Client: One arginine stands out on this face of the chromosome partitioning protein ParB, from Alphaproteobacteria: it is long, positively charged and ringed by antibody loops. Here are the sequences, numbered sequentially along each chain.
Target, ParB: MMNEVLVRLDEIYVPVKLRKTLDEAEIEKIAESVMAEEAQRPVQVRQGKGRYVLISGLNQLEAVRALGEDTIQALIVQARRT
Starting antibody: VH: QVQLVQSGAEVKKPGSSVKVSCKASGGFSDDDYISWVRQAPGQGLEWMGWIRLINDNTNYAQKFQGRVIITADESSNTAYMELNSLKSEDTAVYYCAKKDEKDDYQGFYDYFAELDIWGQGTMVTVSS VL: DIVLTQTPLSLPVSLGDQASISCRSSQSHGYPKLSENLHWYLQKPGQSPKLLIYKASNRESGVPDRFSGSGSGTDFTLKISRVEAEDLGVYFCSQKKFYSPMTFGAGTKLELK

A model of the two together, with the target as the first chain:
């Protein structure tokens, strides 16, 4: 069982390579889903230096930002060690 | 300071095509959107479309869908706007423009709402 | 498409006058982040448009403080407290929402009486 936590948007760093996944149509669809109070998937982040680093869910993040929220539900994942 | 330098004026016949270039003298950022806006003589501004450089995604105004092709060449720091099937009402000054963006990502909506860097404009005259 | 209606279309002034230009959006953006996503440009004769005000009320670098913007939602205003000769030209408002095309107002020509 992994717990969802609220993370501030300004504490999340978006890596450049992830920015290619930005999809304006998907952002709008997610924003409408949030306003309709439909269940949302949390974004995934890992702990970085000073900020969290986004692993997945950029379009979710931007939809929440567009709605004016200051926080987002996130799963904080660990970097794997082998 | 980024400057956008556009190709020179062109005179075209109806039915032909034009391709205007827009070079960034400092290069483009990966996250840049490059917009194309035109202005017919004595008229207002009309947005034609944009390209997002990181993924080459384009968005065209419905009026120009099917006639406009916006592309970019990252190796030369140049964006292009090609307009096909020219008509006399396409006579206009064509501008490229972008937001002057810092490297730090501030959110999706900060990238395309305001255009603070404009090219000098390219006059395209369509006459028979 | 979001239509921006500017009034007046022509605004004759004397130097030193106060000027006020209105931009009305055909619909609110509906998202709080975008409620002030309205920008103002000045185009002087023979020049490219130049950004003056972004996000309703923020002056672009180098823009004199006699320019001020206000508004939210559908109703936006640009004011010039004391018009100078360099302020003459055509003022445009603009906006962009998601898939909607970027649109401009028709322009307001600020000109001497």
């Amino acid at each position: 069982m992994m717990n969802e936590v609220l993370v501030r948007l300004d504490e999340i760093y978006v890596p450049v390579k992830l920015r290619k996944t930005l999809d304006e149509a998907e952002i709008e669809k997610i924003a409408e889903s949030v306003m309709a109070e439909e269940a949302q998937r949390p974004v995934q982040v890992r702990q970085g230096k000073g900020r969290y680093v986004l692993i997945s869910g950029l379009n979710q993040l931007e939809a929440v930002r567009a709605l004016g929220e200051d926080t987002i539900q996130a799963l904080i994942v660990q970097a794997r060690r082998t | 300071q980024v400057q956008l330098v556009q190709s020179g004026a062109e005179v075209k016949k109806p039915g032909s095509s034009v391709k205007v270039s827009c070079k960034a003298s400092g290069g483009f950022s990966d996250d840049d959107y490059i917009s194309w806006v035109r202005q017919a003589p004595g008229q207002g501004l009309e947005w034609m479309g944009w390209i997002r450089l990181i993924n080459d995604n384009t968005n065209y105004a419905q009026k120009f869908q099917g006639r406009v092709i916006i592309t970019a060449d990252e190796s030369s720091n140049t964006a292009y706007m090609e307009l096909n099937s020219l008509k006399s009402e396409d006579t206009a000054v064509y501008y490229c423009a972008k937001k002057d963006e810092k490297d730090d990502y501030q959110g999706f909506y900060d990238y395309f709402a305001e255009l603070d860097i404009w090219g000098q404009g390219t006059m395209v005259t369509v006459s028979s | 498409d979001i239509v921006l209606t500017q009034t007046p279309l022509s605004l004759p002034v004397s130097l030193g006058d106060q000027a006020s230009i209105s931009c009305r959006s055909s619909q609110s953006h509906g998202y709080p982040k975008l409620s002030e996503n309205l920008h103002w440009y000045l185009q002087k004769p023979g020049q490219s448009p130049k950004l003056l005000i972004y996000k309703a009320s923020n002056r672009e670098s180098g823009v004199p403080d006699r320019f001020s913007g206000s508004g939210s939602g559908t109703d936006f205003t640009l004011k010039i407290s004391r018009v100078e000769a360099e302020d003459l030209g055509v003022y445009f408002c603009s906006q962009k929402k998601f898939y909607s095309p970027m649109t401009f107002g028709a322009g307001t020509k600020l000109e001497l009486k």
How does the starting design hold that arginine?

Consultant: It is Arg19 of the target. VH Asp31 forms a salt bridge with it, VH Ile54 and Tyr105 press against it, and the side chain of VH Arg52 hydrogen-bonds to its backbone. Nearby, the target offers acidic Glu24 and Glu62. VL covers a greasier area around Ala31, Met35, Ala66 and Leu67. All of this, outcomes included, comes from computed models of the complex and how favorable their interfaces look; nothing here is a laboratory measurement.

Client: Take VH Arg52His in CDR-H2 together with VH Tyr111Trp in CDR-H3. How does that design fare?

Consultant: Predicted affinity is about level, so neither substitution is carried forward. Arg52 bonds to the Arg19 backbone and lies on Leu22; His52 instead hydrogen-bonds to Glu24. Tyr111 only grazes Arg19, and Trp111 finds no lasting contact. Meanwhile VL Lys33 gains a salt bridge with Glu69. One polar contact replacing another may explain the balance.

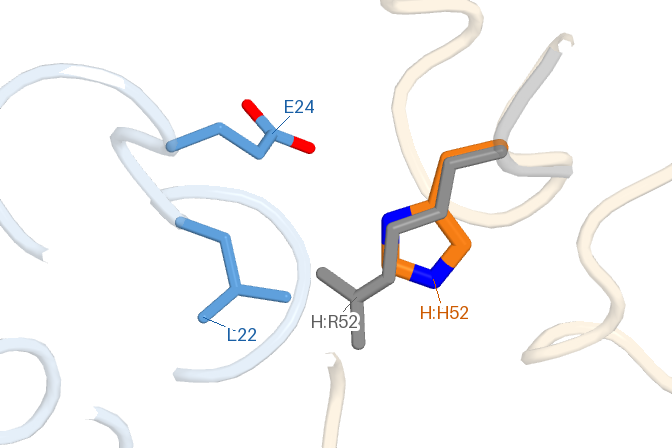
Close-up of VH Arg52His, old side chain gray, new one orange, and target residues Leu22 and Glu24 blue, with the old binder laid onto the new pose. Each close-up shows one of several predicted models, with close polar atoms joined by dashes; the discussion ignores those that don't recur across predictions.

Client: Next, three VH substitutions at once: Ile54Asp in CDR-H2, plus Gly107Leu and Tyr111Phe in CDR-H3.

Consultant: This design comes out behind in the prediction, and the incumbent stays. Ile54 normally rests on Arg19 and Lys20, while Gly107 lightly meets Glu62 and Arg65. In the new model none of the three replacements is placed reliably, so the contacts cannot say which one does the harm.

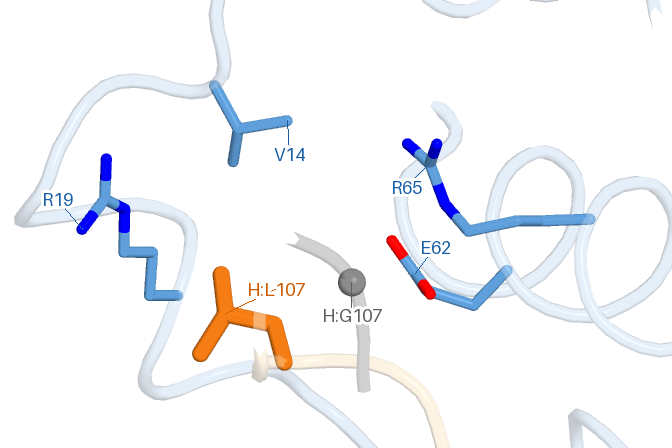
Close-up of VH Gly107Leu with target residues Val14, Arg19, Glu62 and Arg65.

Client: What about VH Tyr111His alone?

Consultant: No real change in predicted affinity; the tyrosine stays. It has only a marginal contact with Arg19, and His111 has no stable one. With so little to lose, a neutral result is unsurprising.

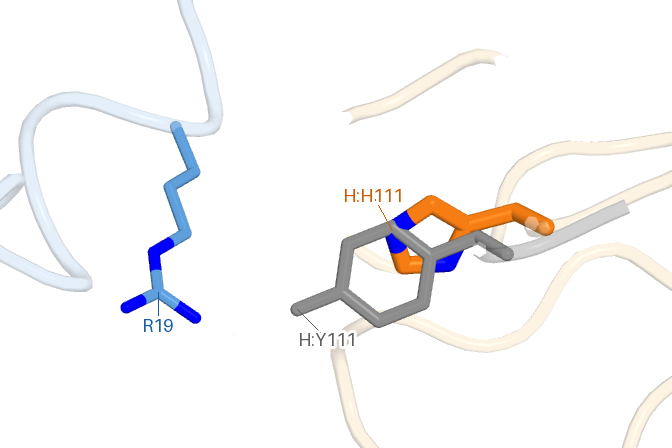
Close-up of VH Tyr111His with target residue Arg19.

Client: Now three neighbors in CDR-H3: VH Tyr105Trp, Phe108Leu and Tyr109Ser.

Consultant: The prediction calls it even, and the incumbent stands. Trp105 still covers Val14, Arg19 and Glu62 but gives up the hydrogen bond to Glu62. Leu108 loses most of the contact Phe108 has with Leu22, Glu24, Ile27 and Glu62, and Ser109 no longer reaches Ala66. Tyr111 moves onto Glu24, which perhaps offsets part of the loss.

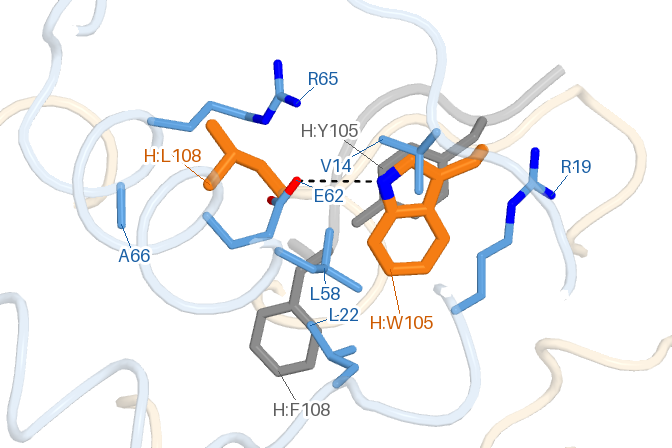
Close-up of VH Tyr105Trp and Phe108Leu with target residues Val14, Arg19, Leu22, Leu58, Glu62, Arg65 and Ala66.

Client: And VH Arg52Tyr with VH Tyr111Gly?

Consultant: Predicted affinity holds steady, so both original residues remain. Tyr52 keeps the contact with Leu22 but not the hydrogen bond to the Arg19 backbone, and Gly111 has no side chain to offer. Two new contacts to Glu24, a hydrogen bond from VH Asn59 and a salt bridge from VL Lys96, may compensate.

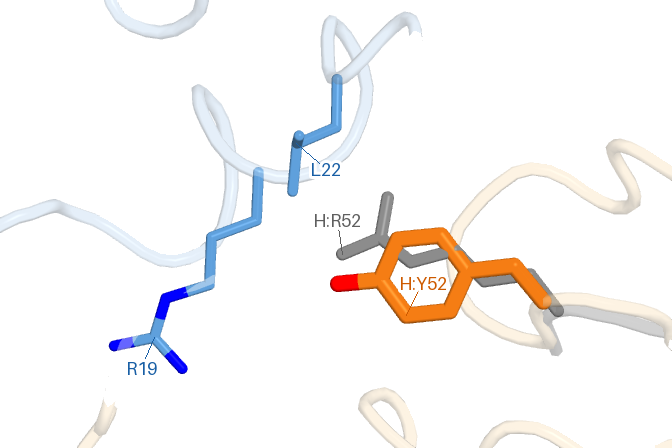
Close-up of VH Arg52Tyr with target residues Arg19 and Leu22.

Client: VH Asp31 pairs with the central arginine. What does Asp31Trp in CDR-H1 do?

Consultant: It neither gains nor loses appreciably in the prediction, and Asp31 is retained. The salt bridge with Arg19 disappears, but Trp31 lies across Arg19 and Leu22. A broad aromatic surface can plausibly stand in for the lost charge pairing.

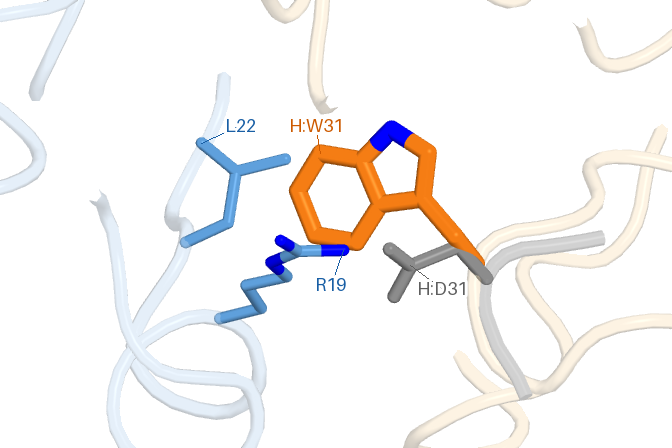
Close-up of VH Asp31Trp with target residues Arg19 and Leu22.

Client: One position earlier in CDR-H1, VH Asp30Ile?

Consultant: A predicted gain, and Ile30 becomes part of the new incumbent. Asp30 merely brushes the target's Val16, whereas Ile30 makes firm contact with it. The likely reason is simple: a greasy side chain suits a greasy neighbor better than a charged one does.

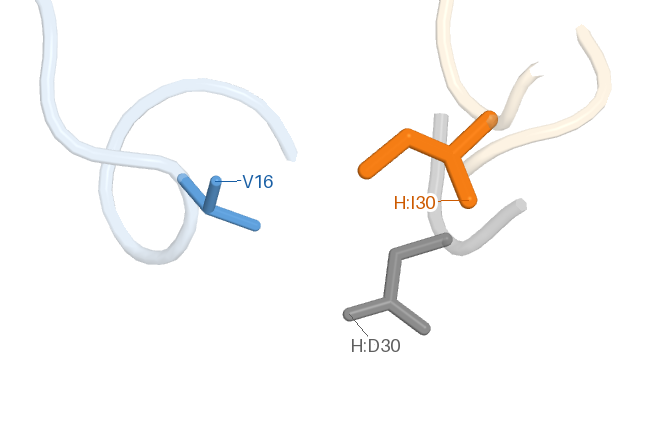
Close-up of VH Asp30Ile with target residue Val16.

Client: On top of that, VH Asn55Gly in CDR-H2 with VL Tyr99Asp in CDR-L3?

Consultant: Predicted affinity falls, and neither is kept. The Asn55 side chain hydrogen-bonds to the Leu22 backbone; glycine cannot. VL Tyr99 sits against Glu28, while Asp99 ends up near Glu32, like charge facing like. Both changes look unfavorable, though the pair leaves their shares unresolved.

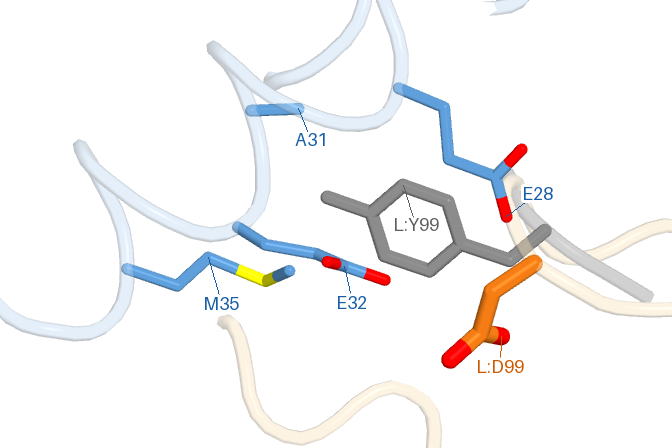
Close-up of VL Tyr99Asp with target residues Glu28, Ala31, Glu32 and Met35.

Client: VH Asp104Asn and Tyr109Leu, both in CDR-H3?

Consultant: The two designs are predicted to be about equal, so the incumbent is unchanged. Asn104 loses the salt bridge Asp104 makes with the target's Arg51. Leu109, however, settles on Ala66, where Tyr109 had only slight contact. Added greasy contact may be covering for the missing charge pair.

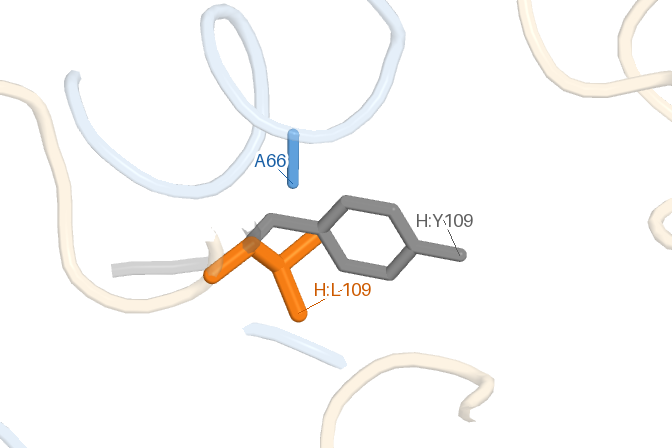
Close-up of VH Tyr109Leu with target residue Ala66.

Client: Turning to VL, Leu34Ile in CDR-L1 and Phe98Leu in CDR-L3?

Consultant: Little separates them in the prediction, and the original pair stays. Ile34 makes fuller contact with Ala66. Leu98 keeps Glu28 and Ala66 but lets go of Ile27 and Ala31. Both replacements remain greasy, which probably limits the cost on this part of the target.

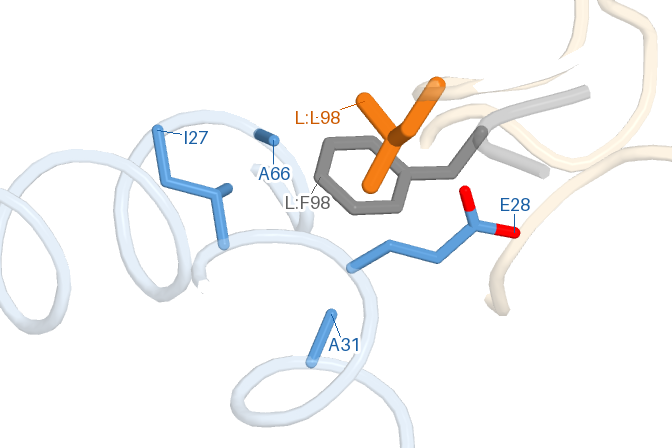
Close-up of VL Phe98Leu with target residues Ile27, Glu28, Ala31 and Ala66.

Client: VL Tyr99Phe on its own?

Consultant: Predicted affinity barely moves, so Tyr99 remains for now. Phe99 still lies on Glu28 and also reaches Glu24. The aromatic ring is preserved, and Tyr99 had no hydrogen bond to the target in the model, so losing its hydroxyl would be expected to matter little.

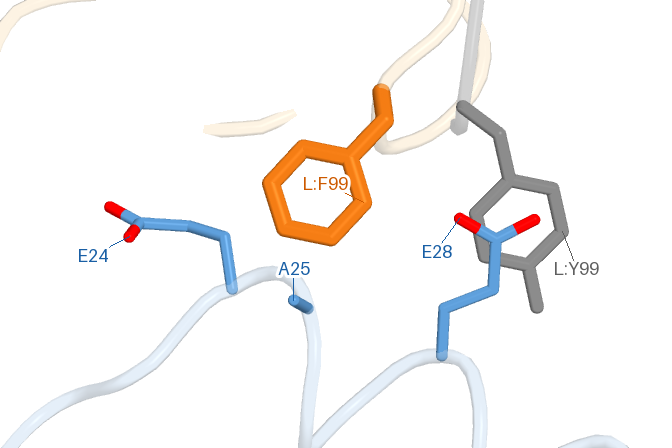
Close-up of VL Tyr99Phe with target residues Glu24, Ala25 and Glu28, with the old binder laid onto the new pose.

Client: VH Ile54Pro in CDR-H2 with Asp104Phe in CDR-H3?

Consultant: A predicted loss; neither goes forward. Pro54 keeps Lys20 but drops Arg19, and Phe104 cannot replace the salt bridge between Asp104 and Arg51. The Asp31 salt bridge with Arg19 vanishes too. Weaker contact with the target's arginines is a reasonable explanation, but blame cannot be divided between the two.

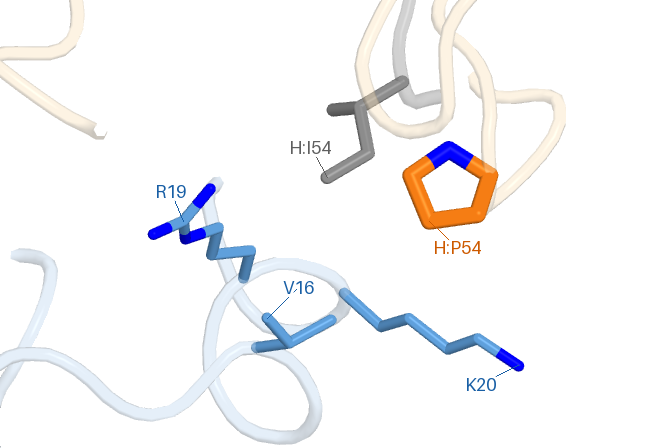
Close-up of VH Ile54Pro with target residues Val16, Arg19 and Lys20.

Client: VH Asp31Glu, VH Asp104Ala and VL Phe98Tyr together?

Consultant: That design falls behind in the prediction, and the incumbent holds. Glu31 keeps the negative charge, yet its salt bridge with Arg19 dwindles to a slight contact. Ala104 loses the one with Arg51. Tyr98 reaches Met35 but leaves Ile27, Ala31 and Ala66. Lost charge pairing probably contributes; the three effects cannot be separated.

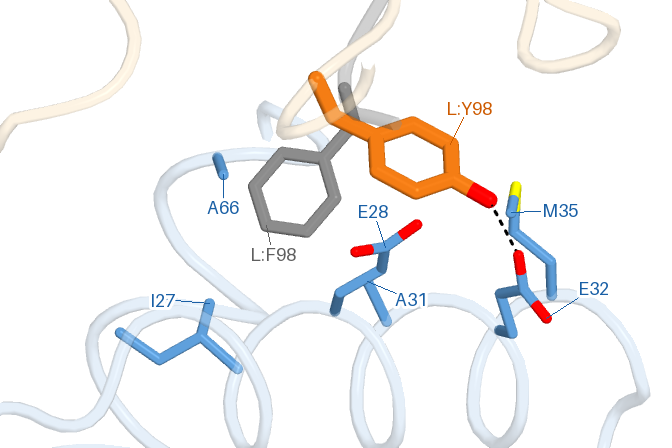
Close-up of VL Phe98Tyr with target residues Ile27, Glu28, Ala31, Glu32, Met35 and Ala66.

Client: VH Phe108Ile and Tyr111Leu, with VL Tyr99Phe again?

Consultant: Predicted affinity rises, and all three substitutions enter the new incumbent. Ile108 stays on Leu22 and keeps its backbone hydrogen bond to Glu62, though its side chain no longer covers Glu62. Leu111 touches nothing lasting. Phe99 spreads over Glu24, Ile27 and Glu28, while VL Phe98 adds Met35 and Leu67. More greasy contact from VL may help. Since Tyr99Phe alone was neutral, the gain seems to need at least one of the VH changes, but which one is open.

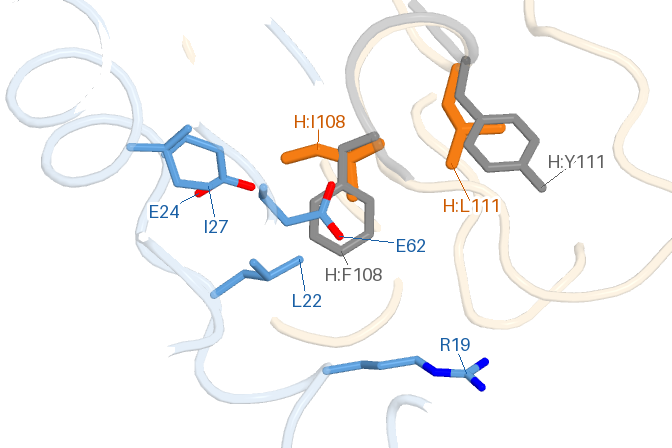
Close-up of VH Phe108Ile and Tyr111Leu with target residues Arg19, Leu22, Glu24, Ile27 and Glu62.

Client: From there, VL Tyr31Glu in CDR-L1 and Phe98Val in CDR-L3?

Consultant: It comes out behind in the prediction, so both aromatics stay. Tyr31 covers Met35 and Leu67 and hydrogen-bonds to Glu69; Glu31 has no steady partner. Val98 retains only Ala66 from Phe98's wide footprint. A negative charge near Glu69 and a smaller side chain both seem poor fits, though they were changed together.

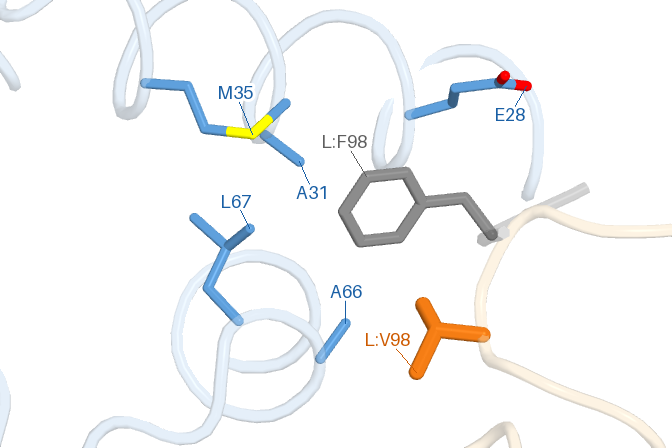
Close-up of VL Phe98Val with target residues Glu28, Ala31, Met35, Ala66 and Leu67.

Client: VH Asp104His by itself?

Consultant: A predicted loss, and Asp104 is kept. In this incumbent it lies only at the edge of Arg51, and His104 makes no lasting contact. Losing a negative charge beside an arginine could matter, but Asn104 lost it too without a predicted penalty when paired with Tyr109Leu. Charge alone may not be the whole story.

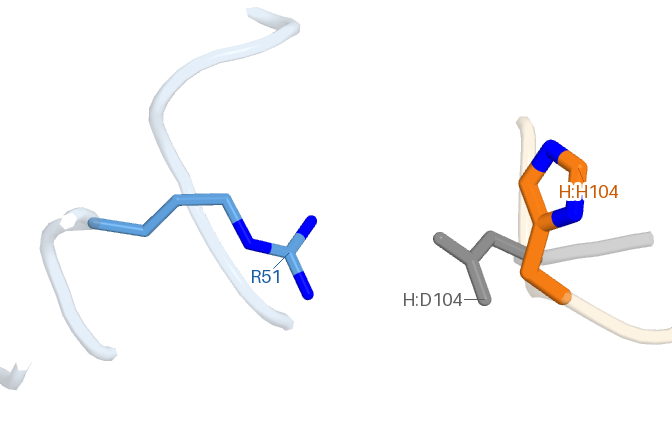
Close-up of VH Asp104His with target residue Arg51.

Client: VH Phe112Gln in CDR-H3 and VL Met102Arg in CDR-L3?

Consultant: This pair comes out ahead in the prediction, and both are carried forward. The contacts do not explain it well: Gln112 just reaches Ala66, and Arg102 touches nothing steadily. Elsewhere, VH Tyr33 gains Glu24 and VH Asn57 a hydrogen bond to the Leu22 backbone, while Ile108 trades Leu22 for Glu62. Neither substitution can claim the credit alone.

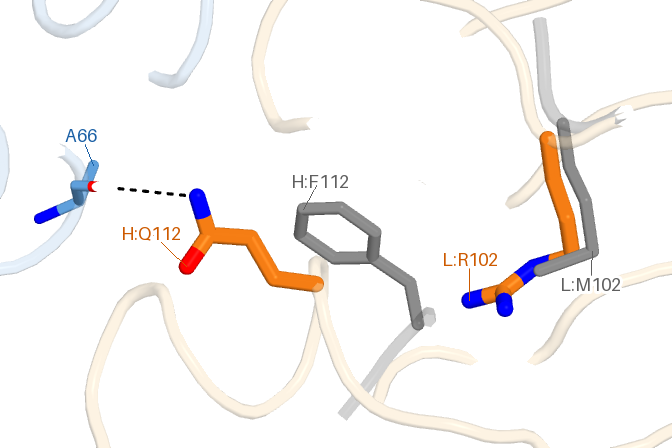
Close-up of VH Phe112Gln and VL Met102Arg with target residue Ala66, with the old binder laid onto the new pose.

Client: VH Gln106Pro in CDR-H3?

Consultant: Predicted affinity drops, and Gln106 stays. Residue 106 has only slight contact with Arg65 either way. The losses lie elsewhere: Ile108 leaves Arg65 and Ala66, and Tyr33 leaves Glu24. Proline's rigidity may disturb how the loop sits.

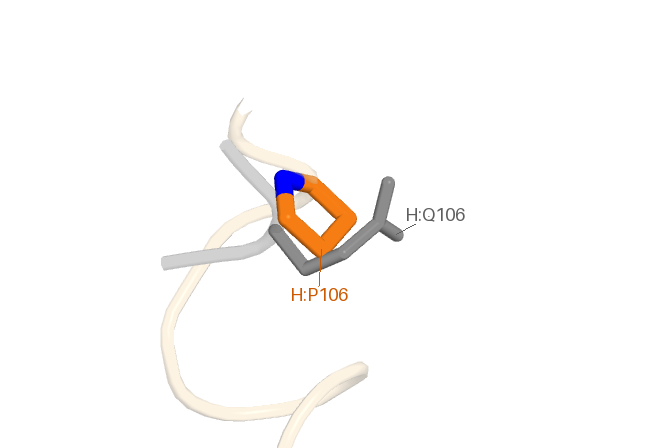
Close-up of VH Gln106Pro, with no target residue close enough to be drawn.

Client: Which design stands at the end, and what does it teach about this target?

Consultant: The best design carries VH Asp30Ile, Phe108Ile, Tyr111Leu and Phe112Gln, with VL Tyr99Phe and Met102Arg. Its predicted affinity is far better than the starting design's, though the modelled interface is only moderately confident.
Final antibody: VH: QVQLVQSGAEVKKPGSSVKVSCKASGGFSIDDYISWVRQAPGQGLEWMGWIRLINDNTNYAQKFQGRVIITADESSNTAYMELNSLKSEDTAVYYCAKKDEKDDYQGIYDLQAELDIWGQGTMVTVSS VL: DIVLTQTPLSLPVSLGDQASISCRSSQSHGYPKLSENLHWYLQKPGQSPKLLIYKASNRESGVPDRFSGSGSGTDFTLKISRVEAEDLGVYFCSQKKFFSPRTFGAGTKLELK

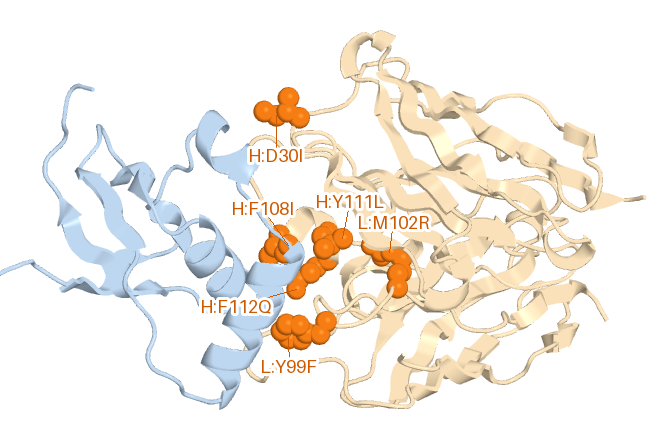
The whole final complex, target pale blue and binder pale orange, with side chains that differ from the start as orange spheres.

Around Arg19, the predictions favor a mixed grip: a greasy residue at VH 30 for Val16, Asp31 for the arginine's charge, and Ile54 across Arg19 and Lys20. Tryptophan at 31 is tolerated; the designs with Glu31, or with Asp or Pro at 54, fall behind, always alongside other changes. VH Asn55 appears useful for its hydrogen bonds to the target's backbone, while position 52 accepts several side chains.

In CDR-H3, Asp104 near Arg51 is the safer choice, and proline at 106 is best avoided. Ile108 belongs to a winning combination, and position 111 is forgiving.

On VL, the greasy strip of Ile27, Ala31, Met35, Ala66 and Leu67 favors Tyr31 and large greasy side chains at 98 and 99. Phe98 is the steadiest choice and leucine is tolerated, while valine and tyrosine appear only in losing combinations. Near Glu28, Glu32 and Glu69, added negative charge is the thing to avoid.